The surface this binder covers is mostly helices and loops, mixing aromatic and aliphatic side chains with charged ones. It belongs to an AbiEi antitoxin C-terminal domain-containing protein from Bifidobacterium.

Target sequence: MKEHKEVAAALRSAQSDYRCASGTNDALRKAMRRRAAAGDLVSPYRNMYAARDYWNALNNEQQSLHVIRGLAYRHPSWVFTGLSAACLYGVQHSRSLHDGKVYVASTGGIGGADESHLVRVYMNQIPQRMVQGIRLVSPARMILDCAGYPFVHALAIIDSTLRMGLTSCEEIEALSLQSVCDERSVKRLVRYADAGSENGGESLFRGMLIERNYAEPLLQVEFGNPDNPAMPYRVDFCWKLADGRIIVAEYDGMAKYADATNKNRASLQAKLDYERRREQHLKAQKVTAIIHVFFEDLMSPRRFEEKMNEAGVPKIV

Starting minibinder, 66 residues: MDYEDLSEPQKHIYGLYYAAPDARRAVANGKPASSIDEEHYLKTPGSEEVIEGWKEYYREAKAEAQ

All complexes here are computed models, and all binding outcomes are predicted rather than measured. Each variant is compared with the working design, the best so far, which is initially the starting sequence.

Does the Y3->I variant retain less affinity than the working design?

Prediction: Yes, it retains less. Y3, in the binder's opening loop, rests against target M254. Isoleucine may cover that methionine less well than a broad ring, although the variant cannot be placed reliably.

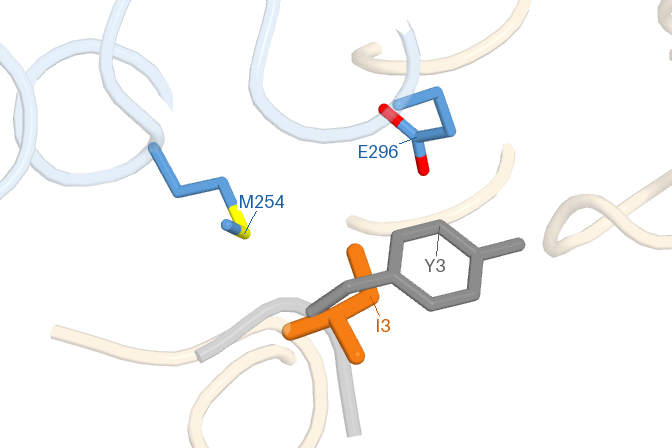
Y3->I near target M254 and E296, with the old side chain gray, the new one orange and target residues blue. Dashes in these pictures mark polar contacts in a single prediction; the text goes by what most predictions agree on, which may be fewer bonds.

Can Y17->W with E64->Q be regarded as beneficial for engaging the target?

Prediction: No, the pair is highly detrimental. Binder Y17, in helix 1, nestles among target Y257, L268, L272 and F294, while E64, in helix 3, forms a salt bridge with target R276. Tryptophan may crowd its site and glutamine removes a charge, but no dependable complex emerges to separate these explanations.

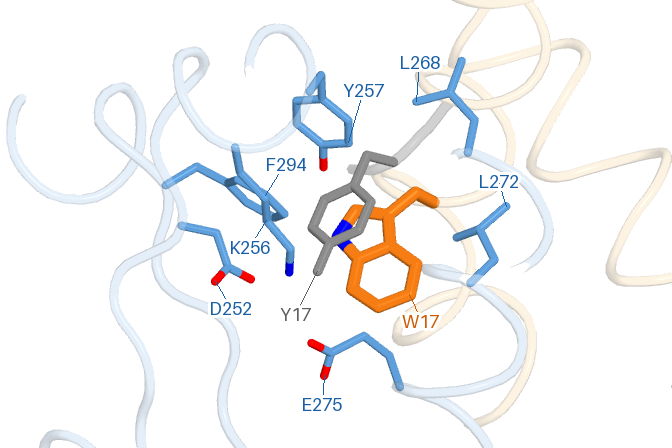
Y17->W among target Y257, L268, L272 and F294.

How does the variant with K31->G and E39->F bind?

Prediction: Far more weakly than the working design. Glycine removes the binder loop lysine that pairs with target E310, and phenylalanine replaces a helix 2 glutamate with no lasting target contact. The variant's placement is uncertain, and either substitution could be responsible.

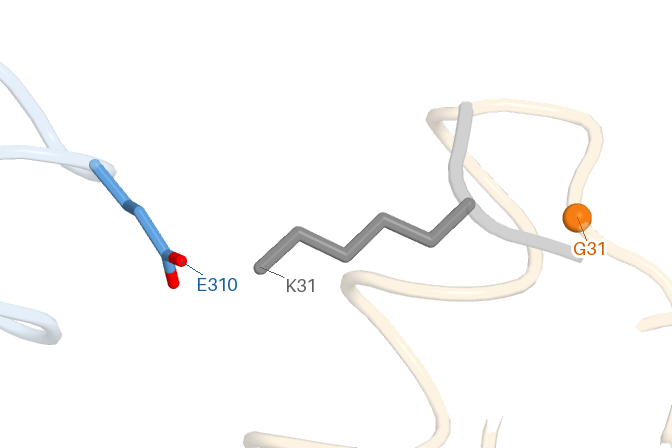
K31->G near target E310, overlaid on the earlier pose.

Should Y14->E go into affinity maturation?

Prediction: No; it seems to undermine binding. Y14, in binder helix 1, touches target M254, Y257 and F294 and hydrogen-bonds to E296. The new arrangement is unresolved, but glutamate probably sacrifices ring packing while bringing two acids together.

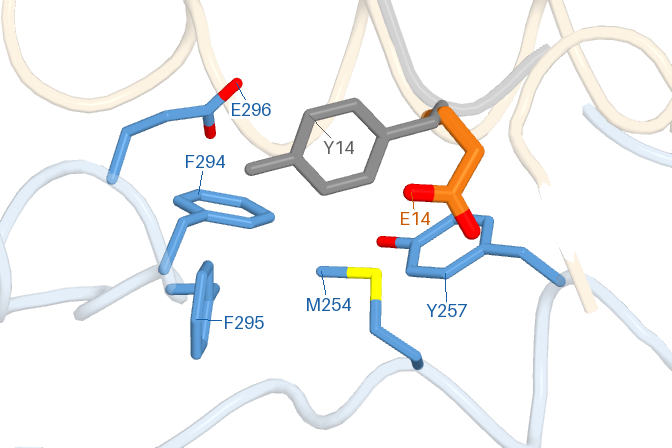
Y14->E near target M254, Y257, F294 and E296, overlaid on the earlier pose.

Does D5->E with R24->M enhance binding?

Prediction: No, it reduces binding. Binder loop residue D5 pairs with target R95, while R24 in helix 1 sits near the like-charged target R276. Keeping one charge and removing a repulsion sounds helpful, and without a reliable model of the variant the loss goes unexplained.

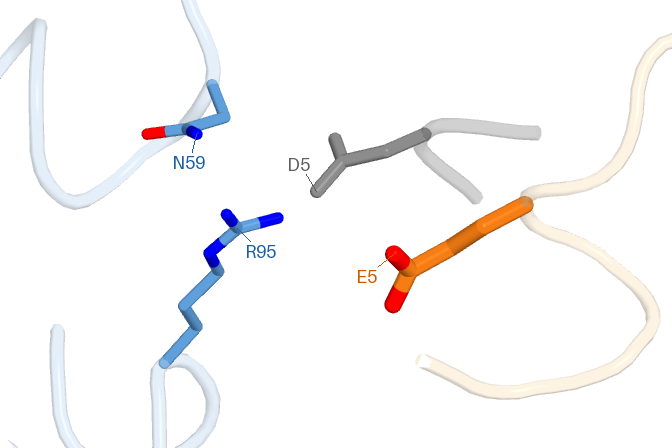
D5->E beside target N59 and R95.

Does the variant with K31->M and E64->D retain less affinity?

Prediction: Yes, much less. Methionine cannot keep the salt bridge to target E310, and the shorter aspartate may struggle to reach target R276. Both explanations are tentative, since the variant finds no convincing position.

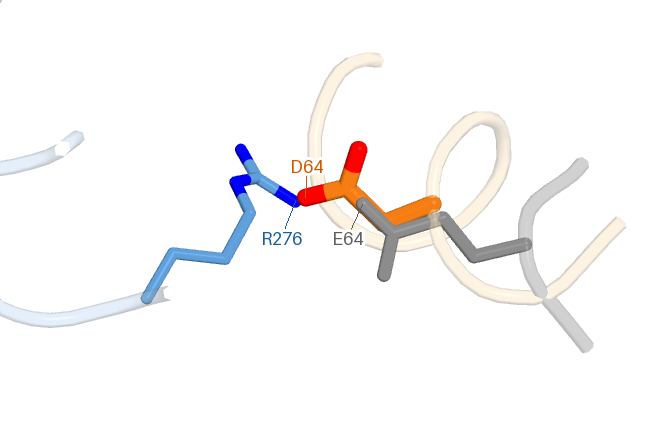
E64->D near target R276, overlaid on the earlier pose.

Is E64->A alone beneficial for engaging the target?

Prediction: No, it is highly detrimental. Alanine cannot pair with target R276, and the binding arrangement becomes uncertain. Together with the glutamine and aspartate variants, this suggests that the position needs glutamate's charge and perhaps its reach.

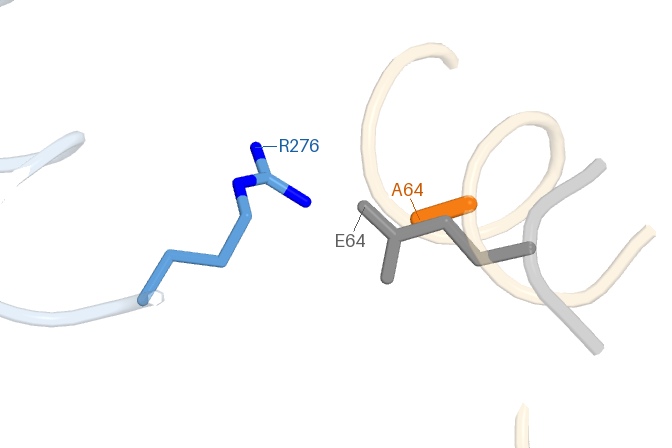
E64->A near target R276, overlaid on the earlier pose.

How does the variant with P21->Q and E49->I bind?

Prediction: Far more tightly than the working design. In binder helix 1, Q21 keeps proline's contacts with target H292 and F294 and adds a hydrogen bond to E275, as does binder Y17. Removing proline may also steady the helix. I49, in helix 3, makes no persistent target contact, yet its contribution cannot be excluded. Binder K31 loses its bridge to target E310, so that pairing appears dispensable here. Both substitutions enter the working design.

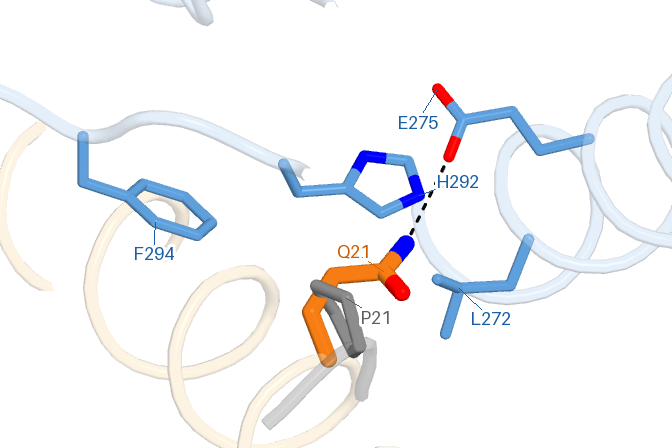
P21->Q beside target E275, H292 and F294.

Should D37->P go into affinity maturation?

Prediction: No; it seems to weaken binding. This binder loop aspartate only grazes target R303, and proline makes no lasting contact. Losing a nearby negative charge or constraining the loop could explain the decline.

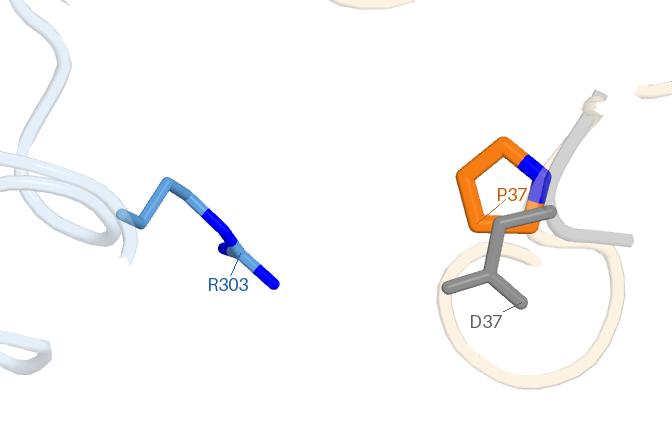
D37->P near target R303.

Does D5->R with Y18->M enhance binding?

Prediction: No, it reduces binding sharply. At binder position 5, attraction to target R95 becomes a meeting of like charges. In helix 1, M18 still lies against target F294 and E296 but lacks tyrosine's hydrogen bond to R303. Either loss may matter.

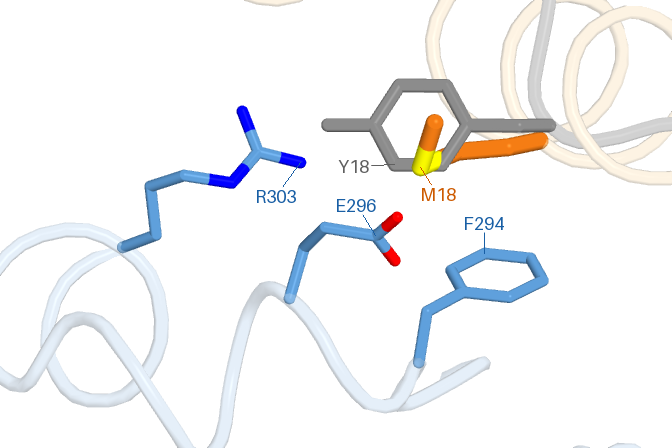
Y18->M beside target F294, E296 and R303.

Does the variant with Q10->V and Y57->Q retain less affinity?

Prediction: Yes, far less. Q10, in binder helix 1, hydrogen-bonds to the backbone of target Y257 and A258, whereas valine merely touches these residues. In helix 3, glutamine only brushes target L272, where Y57 rests its ring. Polar anchoring and nonpolar packing both appear to suffer.

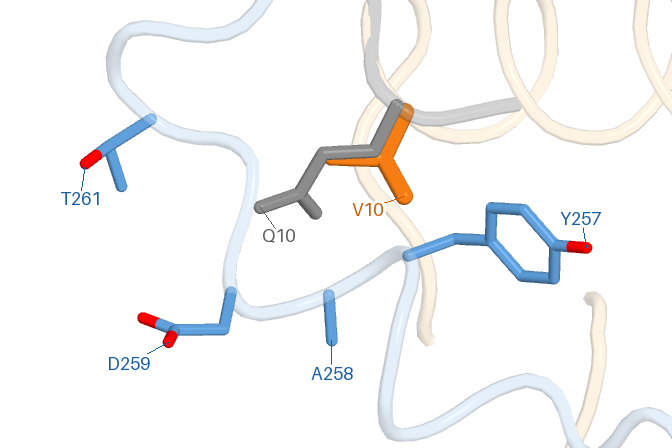
Q10->V beside target Y257, A258 and D259.

Can S47->A be regarded as beneficial for engaging the target?

Prediction: Yes, it is beneficial. Neither side chain at this position in binder helix 3 holds a target contact, so the effect is probably indirect, perhaps through alanine's preference for helices. Elsewhere, binder P9 meets target K263, binder I13 meets target L268, and binder Y18 regains a hydrogen bond to target D297. The hydrogen bonds to target E275 disappear, suggesting they are not essential. A47 joins the working design.

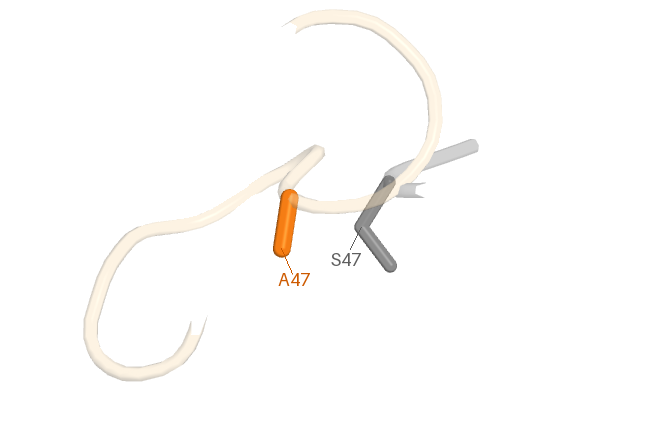
S47->A, with the old binder overlaid on the new pose and no target residue close enough to draw.

How does the variant with E4->N and D37->E bind?

Prediction: Much more weakly than the working design. Both sites lie in binder loops. E37 preserves the salt bridges to target R302 and R303, but binder positions 4 and 2 lose theirs to target R95. That points toward E4->N without isolating it.

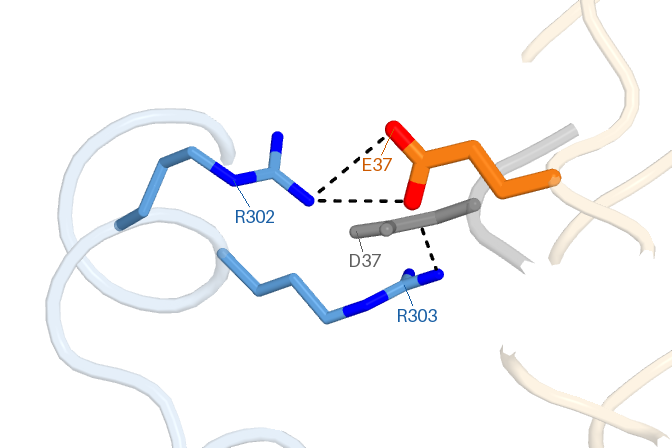
D37->E beside target R302 and R303.

Should Y17->N go into affinity maturation?

Prediction: No; it seems to undermine binding severely. Asparagine gains hydrogen bonds to target D252 and Y257 but gives up contact with K271 and L272. New polar bonds apparently cannot replace a ring that fills this largely hydrophobic site.

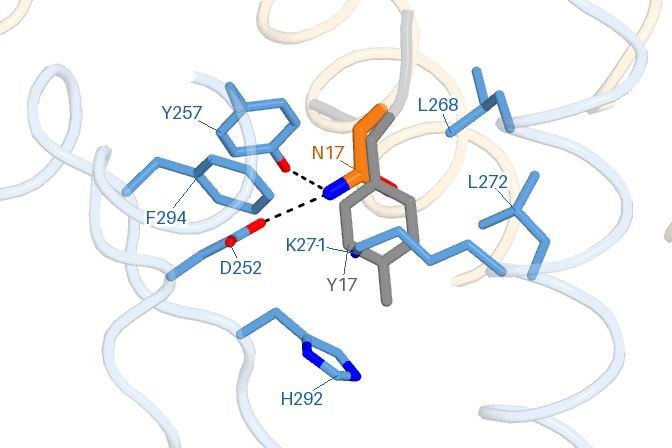
Y17->N among target D252, Y257, K271 and L272.

Does Y14->W with Y57->I enhance binding?

Prediction: No, it greatly reduces binding. Tryptophan lacks the hydroxyl that binder Y14 offers target E296, and isoleucine may fall short of target L272. With no trustworthy placement, neither explanation can be checked.

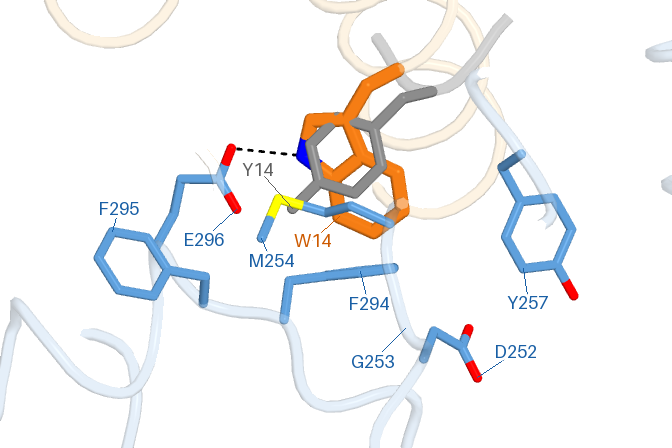
Y14->W among target M254, Y257, F294 and E296.

Does the variant with Q10->I and D37->E retain less affinity?

Prediction: Yes, much less. Isoleucine forfeits glutamine's hydrogen bonds to the backbone of target Y257, A258 and D259, while binder E37 keeps its salt bridges. This echoes Q10->V, although D37->E also appears in another weakened variant and may share the blame.

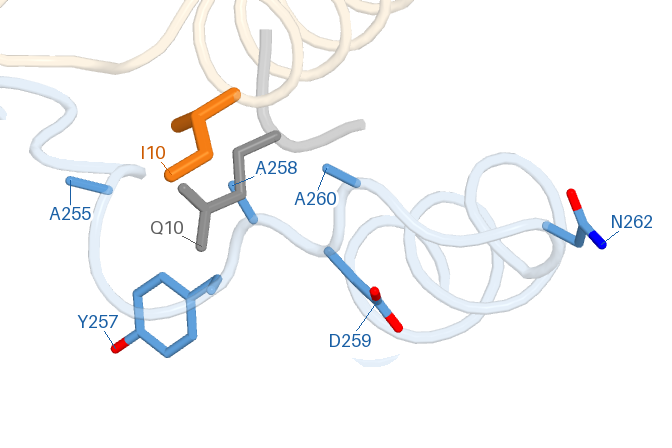
Q10->I beside target Y257, A258 and D259.

The best design overall carries P21->Q, S47->A and E49->I, and is predicted to bind far better than the start.

Final sequence: MDYEDLSEPQKHIYGLYYAAQDARRAVANGKPASSIDEEHYLKTPGAEIVIEGWKEYYREAKAEAQ

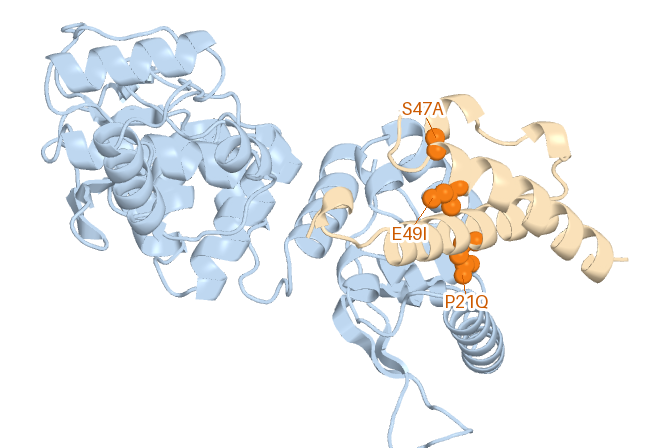
The final complex, with the target pale blue, the binder pale orange and side chains that differ from the start as orange spheres.

The predictions favor a binder whose first helix carries the interface. There, Q10 supplies an amide for the target backbone at Y257 to D259, and tyrosines at 14, 17 and 18 cover the patch around target F294. Binder Y3 and Y57 extend the packing to target M254 and L272. Glutamine at binder position 21, tested only alongside I49, is favored, as is alanine at 47, away from the interface.

Around this core, the models favor acids facing target arginines: binder D2, E4 and D5 toward R95, binder D37 toward R302 and R303, and especially binder E64 toward R276. They argue against removing or reversing those charges, exchanging the interface tyrosines for smaller or bulkier residues, and making position 10 hydrophobic, though several of these warnings rest on paired substitutions.